The starting design is an antibody Fv modeled against a bacterial carboxymuconolactone decarboxylase-like domain-containing protein.

Target sequence: MEQRMDLAGEIPAAYKAMMGLEAFVQSTGVEKSLLELIKIRASQINGCAFCIDMHTKDARKAGESEQRIYMLNAWREAPFYSDEERAVLALTESVTLVTQGHVPDDVYSEAERHFDTKRLGEIIMAIVTINAWNRIAITTRMMPQ

Starting design: VH: QVQLQESGPGLVKPSETLSLTCTVSGFIIRYNVWHWVRQAPGKGLEWLGVIRSRGSTDYNTPFTSRLTISVDTSKNQFSLKLSSVTAADTAVYYCARFEFLYGDHWGQGTLVTVSS VL: EIVLTQSPDFQSVTPKEKVTITCRASQSVGIILHWYQQKPDQSPKLLIKHASTSASGIPSRFSGSGSGTDFTLTINSLEAEDAATYYCQQFEGTSYTFGQGTKLEIK

Modelled complex:
């Protein structure tokens, strides 16, 4: 399997735009551990090996337990996640799989129980941003290192 | 394992053309963007230019009249030519790939001395 | 063209001290600023990418901060092997620029 394109090198302005979104997400008050769970879960659903490799390593460097990472694809069946984390994981799955039922009212309402409007908007943007990265990495065939 | 290796003459006479080749292994050169950087003895890093997958180039301003970067996809190599060299072009020359999402790759560097 | 100006040019440092190196860009580069370490007779090594993210395999004593035009590399407990020259780097459009370098020497 061969890489198709180096997007950052070919279109620096597009890369700069993506880094602007990333900088915004990093500037929010959303917990870093929660951001990594969002990124890993979206990347698992989209099958982005480059992004899974990067974000599982980043999460472990930040102190995330290996067991929570291993079980993340089955988070509904594991007792390792807080109610807040579970609400975000459900939202992450719905937004990532948007064509398979949009974002159901019960998923959105549960997220509203845990986050005010500003924080929920920041979480939505984090989900959107990792999904954009997943699409870039998959399309250009970026490989894990 | 991705590796970049510079090769070419280590000594070039003034007014002649400096010519170097970077051989790439572990990546297919035509799908990537490649750079040359140099460092004069005791001095800082100086970016020279870039070549993109379709052969388009951008050169650092002082070098636009003297620098040519080219790619040979059949050999998985890219090359640098710097014309009309002087002693000021004496430097270690590096080939590089800048991938900032994960990490970059640099050659070992090769010293080119411009001297009679 | 974007000019990167580092400070200081040279610093003599004692092991276990905290060292701070700054990089100032002539125009905003957002977070697209990277830090390199170069030891004598070696190729540059990426330390910090995108202003604050550690590259793979980099010791936790190295950290970066900043955005826009003002950036800082910090070594929180200097070790003898950290004696090297440090460069900031950016790219914007078709231009790639390095700072002039900061040389750290052990006292």
């Amino acid at each position: 399997m061969e890489q198709r394109m180096d997007l950052a090198g070919e279109i620096p302005a597009a890369y700069k735009a993506m880094m602007g979104l990333e900088a915004f997400v990093q500037s929010t008050g959303v917990e870093k551990s929660l951001l990594e769970l969002i990124k890993i879960r979206a990347s698992q659903i989209n099958g982005c090996a480059f992004c899974i490799d990067m974000h599982t390593k980043d999460a472990r460097k930040a102190g995330e337990s290996e067991q929570r990472i291993y079980m993340l694809n089955a988070w509904r069946e594991a007792p390792f996640y807080s109610d807040e984390e579970r609400a975000v994981l459900a939202l992450t799955e719905s937004v990532t799989l948007v064509t398979q039922g949009h974002v159901p009212d019960d998923v959105y309402s549960e997220a509203e129980r845990h986050f005010d409007t500003k924080r929920l908007g920041e979480i939505i943007m984090a989900i959107v941003t990792i999904n954009a990265w997943n699409r870039i990495a998959i399309t250009t065939r970026m490989m894990p290192q | 394992q991705v590796q970049l290796q510079e090769s070419g003459p280590g000594l070039v006479k003034p007014s002649e053309t400096l010519s170097l080749t970077c051989t790439v292994s572990g990546f297919i050169i035509r799908y990537n963007v490649w750079h040359w950087v140099r460092q004069a003895p005791g001095k800082g890093l100086e970016w020279l230019g870039v070549i993109r997958s379709r052969g388009s180039t951008d050169y650092n301003t002082p070098f636009t009249s003297r620098l040519t970067i080219s790619v040979d996809t059949s050999k998985n190599q890219f090359s640098l030519k710097l014309s009309s060299v002087t002693a000021a072009d004496t430097a270690v020359y590096y080939c590089a790939r800048f991938e900032f999402l994960y990490g970059d790759h640099w050659g070992q560097g090769t010293l080119v001395t411009v001297s009679s | 063209e974007i000019v990167l100006t580092q400070s200081p040019d040279f610093q003599s440092v004692t092991p276990k001290e905290k060292v701070t190196i700054t990089c100032r860009a002539s125009q905003s580069v957002g977070i697209i600023l990277h830090w390199y370490q170069q030891k004598p007779d070696q190729s540059p090594k990426l330390l910090i990418k995108h202003a604050s993210t550690s590259a793979s395999g980099i010791p936790s004593r190295f950290s970066g901060s900043g955005s826009g035009t003002d950036f800082t590399l910090t070594i929180n407990s200097l070790e003898a092997e950290d004696a090297a020259t440090y460069y900031c780097q950016q790219f914007e459009g078709t231009s790639y620029t390095f700072g002039q370098g900061t040389k750290l020497e052990i006292k």

Binder residues are marked VH or VL, and all others belong to the target. Numbering runs sequentially along each chain, following no antibody scheme. All structures and binding outcomes are computed, and none has been tested by experiment.

VH lies along the target's N-terminal loop and the helix that follows, with CDR-H1 against Glu2 through Glu10 and CDR-H2 at Gly9 and Glu10. CDR-H3 sits near Asp6 and reaches Tyr15, Phe50 and the C-terminal region. VL mainly covers Pro12, Tyr15, Lys16 and Met19.

## Round 1: VH p.Arg52Gln

Following VH p.Arg52Gln, the complex is predicted to be less stable. In CDR-H2, VH Arg52 hydrogen-bonds to the Gly9 backbone and rests against Glu10. Glutamine is shorter and uncharged, so it probably suits this acidic spot less well, although the variant cannot be placed reliably. Arginine stays.

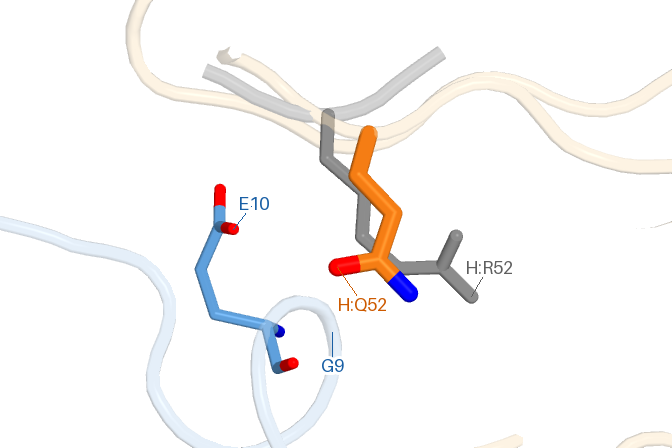
VH p.Arg52Gln beside Gly9 and Glu10, with the old side chain gray, the new one orange and target residues blue. Here and below, any dashes link polar atoms that lie close in one sampled model; the description keeps to bonds found in a majority of the models.

## Round 2: VH p.Ile28Thr + VL p.Ile32Ala

Under VH p.Ile28Thr + VL p.Ile32Ala, predicted affinity moves downward. VH Ile28 lies against Glu2, while VL Ile32 in CDR-L1 covers Tyr15, Lys16 and Met19. Both mutations remove nonpolar surface, which may loosen the fit. The variant's position is uncertain, and the loss cannot be assigned to either mutation alone. Neither is kept.

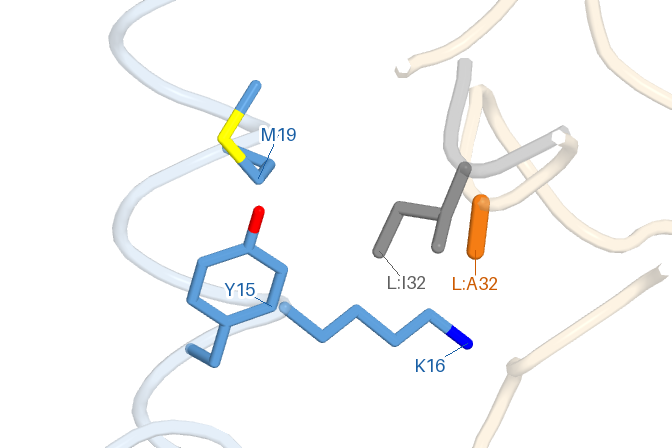
VL p.Ile32Ala near Tyr15, Lys16 and Met19, with the variant laid onto the earlier design's pose.

## Round 3: VL p.Phe91Gln

Relative to the best design so far, VL p.Phe91Gln makes the Fv a better predicted binder. In CDR-L3, VL Phe91 sits against Pro12 and Tyr15, whereas glutamine only grazes these two and Ala8. The contacts do not explain the gain, though a slimmer, polar side chain may be easier to accommodate. The mutation is carried forward.

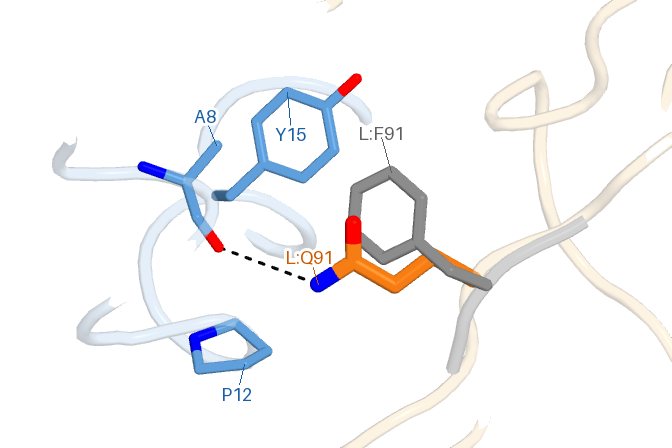
VL p.Phe91Gln with Ala8, Pro12 and Tyr15.

## Round 4: VL p.His34Phe

Modeled engagement of the target by the VL p.His34Phe variant wanes sharply. VL His34 in CDR-L1 makes only glancing contact with Tyr15, and the variant has no dependable binding geometry. So light a contact hardly accounts for the loss. The larger, nonpolar ring may instead disturb the neighboring binder loops. Histidine stays.

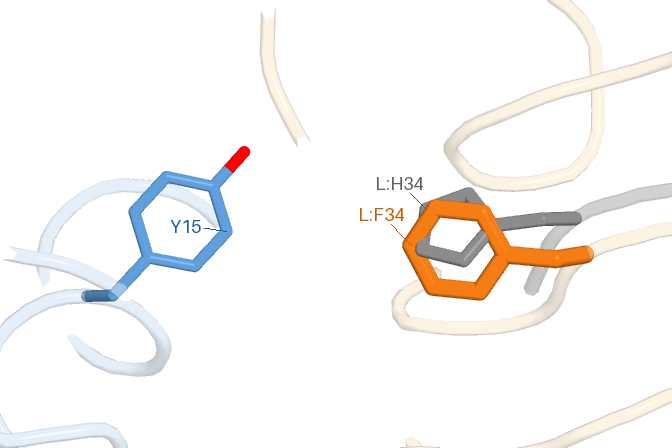
VL p.His34Phe beside Tyr15.

## Round 5: VH p.Tyr31Arg

The computed interaction of the VH p.Tyr31Arg variant gains strength over the best design so far. By this stage VH Tyr31 only skims Gln3 through Asp6. Arginine settles against Arg4, and neighboring VH Asn32 gains a hydrogen bond to Gln3. Since both arginines are positive, the benefit plausibly comes from a flexible side chain letting CDR-H1 seat better. The mutation is kept.

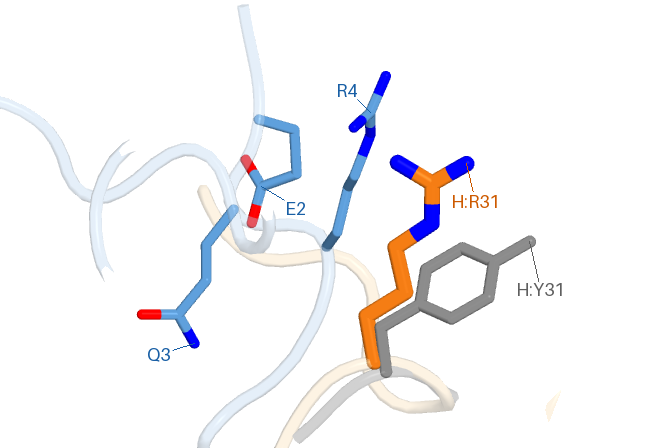
VH p.Tyr31Arg with Glu2, Gln3 and Arg4.

## Round 6: VH p.Glu99Phe

Following VH p.Glu99Phe, the modeled complex is more stable. VH Glu99 in CDR-H3 holds a negative charge close to that of Asp6. Phenylalanine lies against the same aspartate, and the VH Arg31 backbone gains a hydrogen bond to Gln3. Relief of repulsion and added packing probably both contribute. The mutation is carried forward.

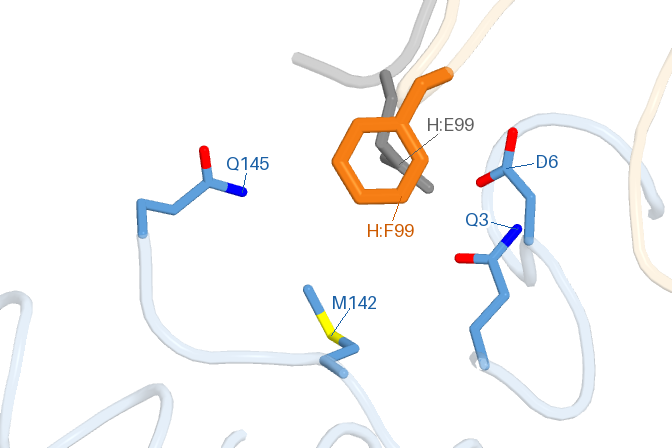
VH p.Glu99Phe among Gln3, Asp6, Met142 and Gln145.

## Round 7: VH p.Phe99Tyr + VH p.Phe100Leu

Under VH p.Phe99Tyr + VH p.Phe100Leu, expected affinity moves upward. VH Tyr99 keeps the contact with Asp6. VH Leu100, like the phenylalanine before it, hydrogen-bonds through its backbone to Asp6 and nestles against Tyr15 and Met142. These unchanged contacts leave the gain unexplained, and neither mutation can be credited alone. Both are kept.

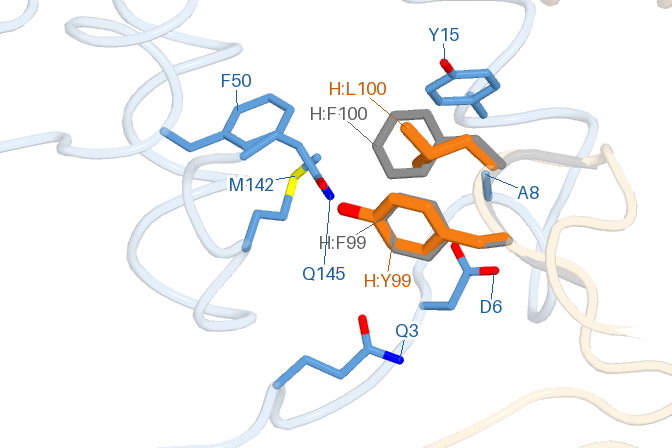
VH p.Phe99Tyr + VH p.Phe100Leu with surrounding target residues, including Asp6, Tyr15 and Met142.

## Round 8: VH p.Ile28Ala

Relative to the best design so far, VH p.Ile28Ala gives a poorer predicted binder. VH Ile28 holds Glu2 through packing and a backbone hydrogen bond, while alanine scarcely reaches it. VH Asn32 also loses its bond to Glu2, although VH Arg31 now touches that residue. The bulk of isoleucine seems to steady this end of the target loop, and it stays.

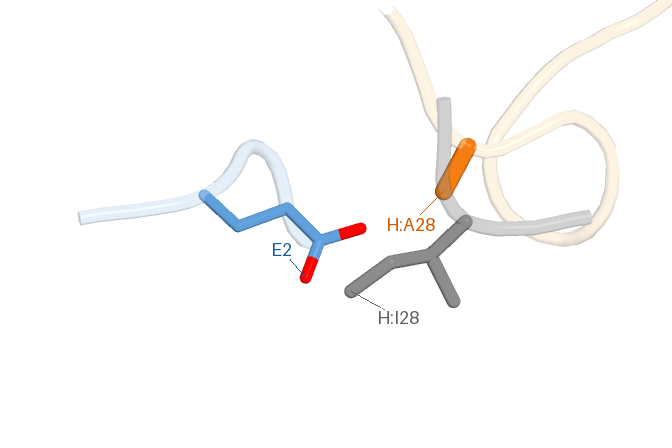
VH p.Ile28Ala beside Glu2.

## Round 9: VL p.Thr53Lys

Predicted engagement by the VL p.Thr53Lys variant persists essentially unchanged. VL Thr53 in CDR-L2 has no lasting target contact, whereas lysine forms a salt bridge with Asp58. The cost of desolvating and ordering the lysine may cancel the attraction. The mutation is not carried forward.

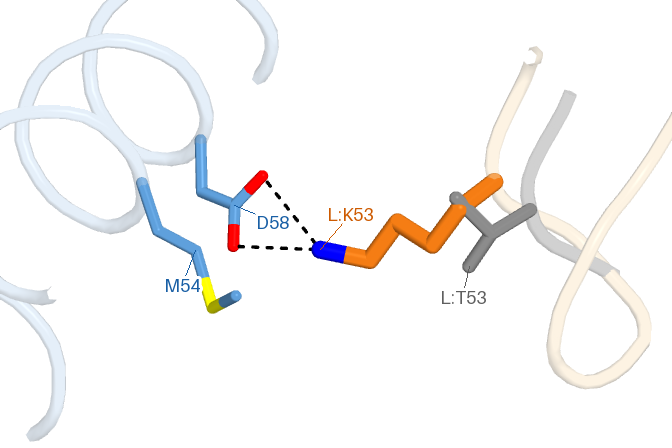
VL p.Thr53Lys with Met54 and Asp58.

## Round 10: VH p.Ser53Phe

The modeled interaction of the VH p.Ser53Phe variant loses much strength against the best design so far. VH Ser53 hydrogen-bonds to Glu10 through both backbone and hydroxyl, and phenylalanine keeps only the backbone bond. The Fv shifts, gaining VL contacts with Met19 and Ala23 but losing CDR-H1 hydrogen bonds to Glu2 and Gln3. This site appears to need a small polar side chain, and serine stays.

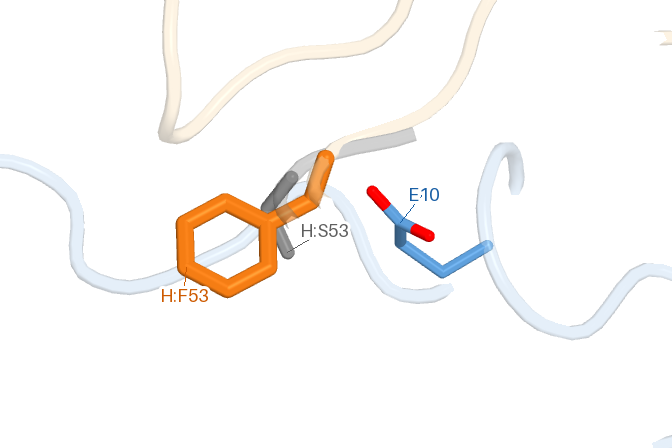
VH p.Ser53Phe beside Glu10.

## Round 11: VH p.Tyr99Ile

Following VH p.Tyr99Ile, the complex is predicted to be far less stable. Where tyrosine leans on Asp6, isoleucine finds no consistent partner, and the binder moves. VH Leu100 loses its bond to Asp6 and its contact with Met142, and VH Asn32 lets go of Glu2. New packing by VH Val33 on Asp6 and VH Leu101 on Phe50 and Trp133 does not compensate. Hydrophobicity alone apparently cannot replace a flat ring. Tyrosine stays.

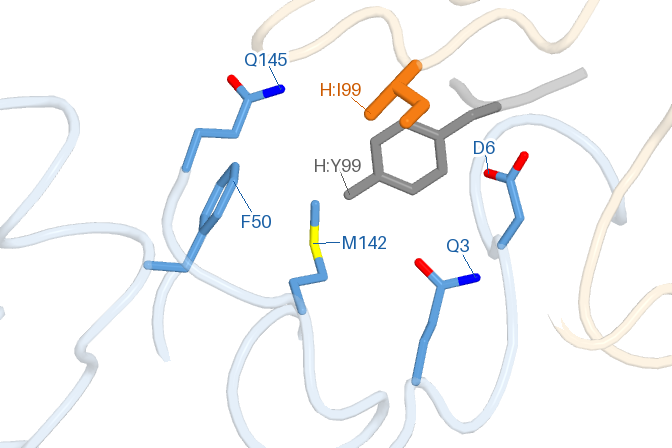
VH p.Tyr99Ile among Gln3, Asp6, Phe50, Met142 and Gln145.

## Round 12: VH p.Tyr99Gln

Under VH p.Tyr99Gln, computed affinity moves steeply downward. Glutamine merely brushes Gln3 and Asp6. Despite added packing elsewhere, VH Ile28 and VH Asn32 lose their hydrogen bonds to Glu2, and VH Leu100 loses its bond to Asp6. With glutamate, isoleucine and glutamine each trailing an aromatic residue, a ring here likely braces the target loop for its other partners. Tyrosine is retained.

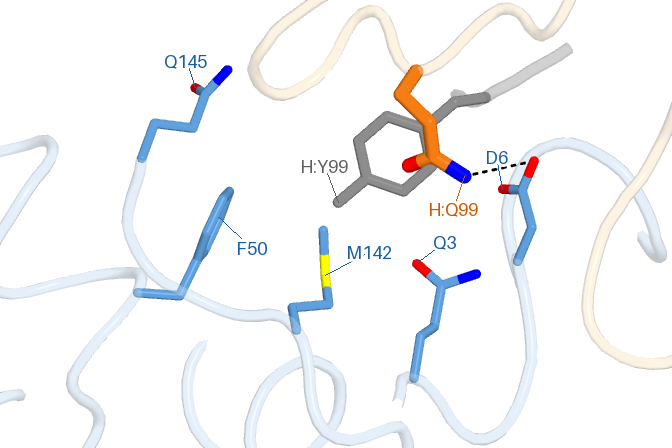
VH p.Tyr99Gln among Gln3, Asp6, Phe50, Met142 and Gln145.

## Round 13: VH p.Val33Ser

Relative to the best design so far, VH p.Val33Ser makes a much poorer predicted binder. VH Val33 in CDR-H1 rests on Gly9. Serine instead hydrogen-bonds to Asp6, and VH Tyr99 loses its packing there. The new bond seems a poor exchange for the ring contact and for nonpolar cover over the helix at glycine. Valine stays.

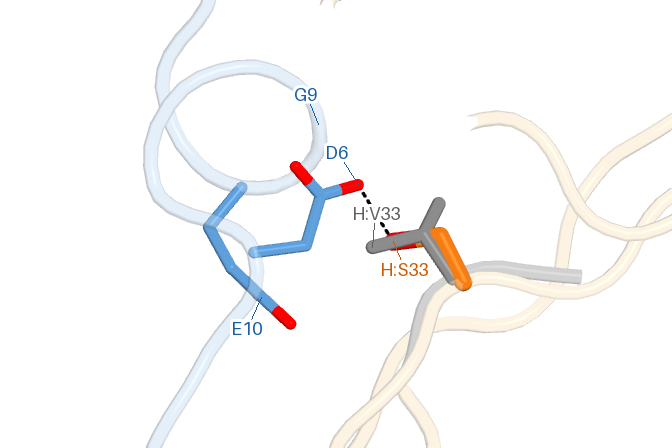
VH p.Val33Ser with Asp6, Gly9 and Glu10.

## Round 14: VH p.Asn32Gln

Computed engagement by the VH p.Asn32Gln variant wanes greatly. VH Asn32 hydrogen-bonds to both Glu2 and Gln3. Glutamine keeps only Gln3, and the backbone bond from VH Arg31 to that residue disappears. The amide is the same, so the extra methylene probably spoils the spacing. Asparagine stays.

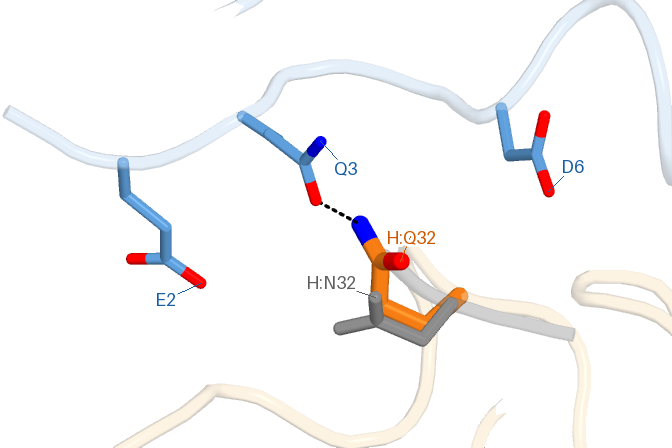
VH p.Asn32Gln with Glu2, Gln3 and Asp6.

## Round 15: VL p.Ile31Met

The predicted interaction of the VL p.Ile31Met variant roughly keeps the strength of the best design so far. VL Ile31 in CDR-L1 lies against Met19, which the new methionine touches only lightly. Close packing at this position may therefore matter little. Isoleucine is retained.

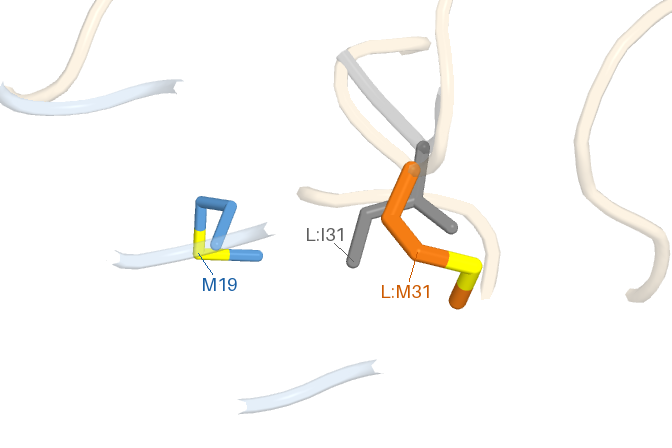
VL p.Ile31Met beside Met19.

## The resulting design

The best design overall comes from round 7 and is predicted to bind far better than the start, with a confidently modeled interface. It carries VH p.Tyr31Arg + VH p.Glu99Tyr + VH p.Phe100Leu + VL p.Phe91Gln.

Final design: VH: QVQLQESGPGLVKPSETLSLTCTVSGFIIRRNVWHWVRQAPGKGLEWLGVIRSRGSTDYNTPFTSRLTISVDTSKNQFSLKLSSVTAADTAVYYCARFYLLYGDHWGQGTLVTVSS VL: EIVLTQSPDFQSVTPKEKVTITCRASQSVGIILHWYQQKPDQSPKLLIKHASTSASGIPSRFSGSGSGTDFTLTINSLEAEDAATYYCQQQEGTSYTFGQGTKLEIK

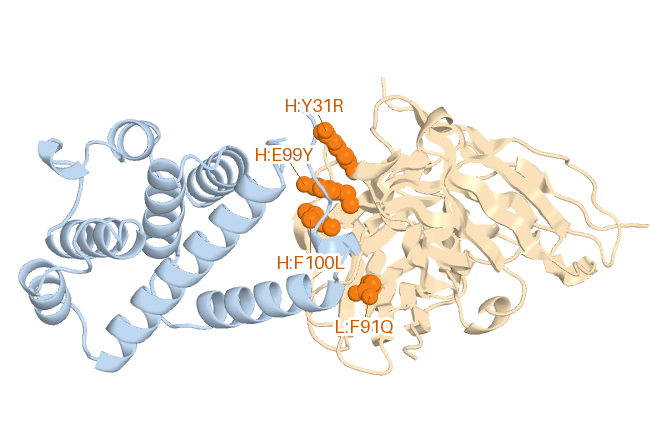
The whole final complex, with the target pale blue, the binder pale orange and side chains that differ from the start as orange spheres.

## What the target wants

The predictions favor a close fit along Glu2 through Glu10. An aromatic ring at VH 99 lies on Asp6, beside a backbone hydrogen bond from VH 100. CDR-H1 does best with bulky VH Ile28 at Glu2, flexible VH Arg31 at Arg4, the short amide of VH Asn32 bridging Glu2 and Gln3, and nonpolar VH Val33 over Gly9. Glu10 is best met by long, positive VH Arg52 and the small hydroxyl of VH Ser53.

Farther along, the favored model surrounds Tyr15 with nonpolar VH Leu100 and VH Leu101 and a hydrogen bond from VL His50. Lys16 takes hydrogen bonds from VL Gln91 and a salt bridge from VL Glu92. Of these positions, only VL 91 is varied alone, and there glutamine is preferred to phenylalanine.

The predictions disfavor acidic or other nonaromatic residues at VH 99, phenylalanine at VH 53 or VL 34, smaller side chains at VH 28, 33 or 52, and a longer one at VH 32. They give little reward for a peripheral salt bridge, and penalize new contacts that come at the expense of the hold on Glu2, Gln3 and Asp6.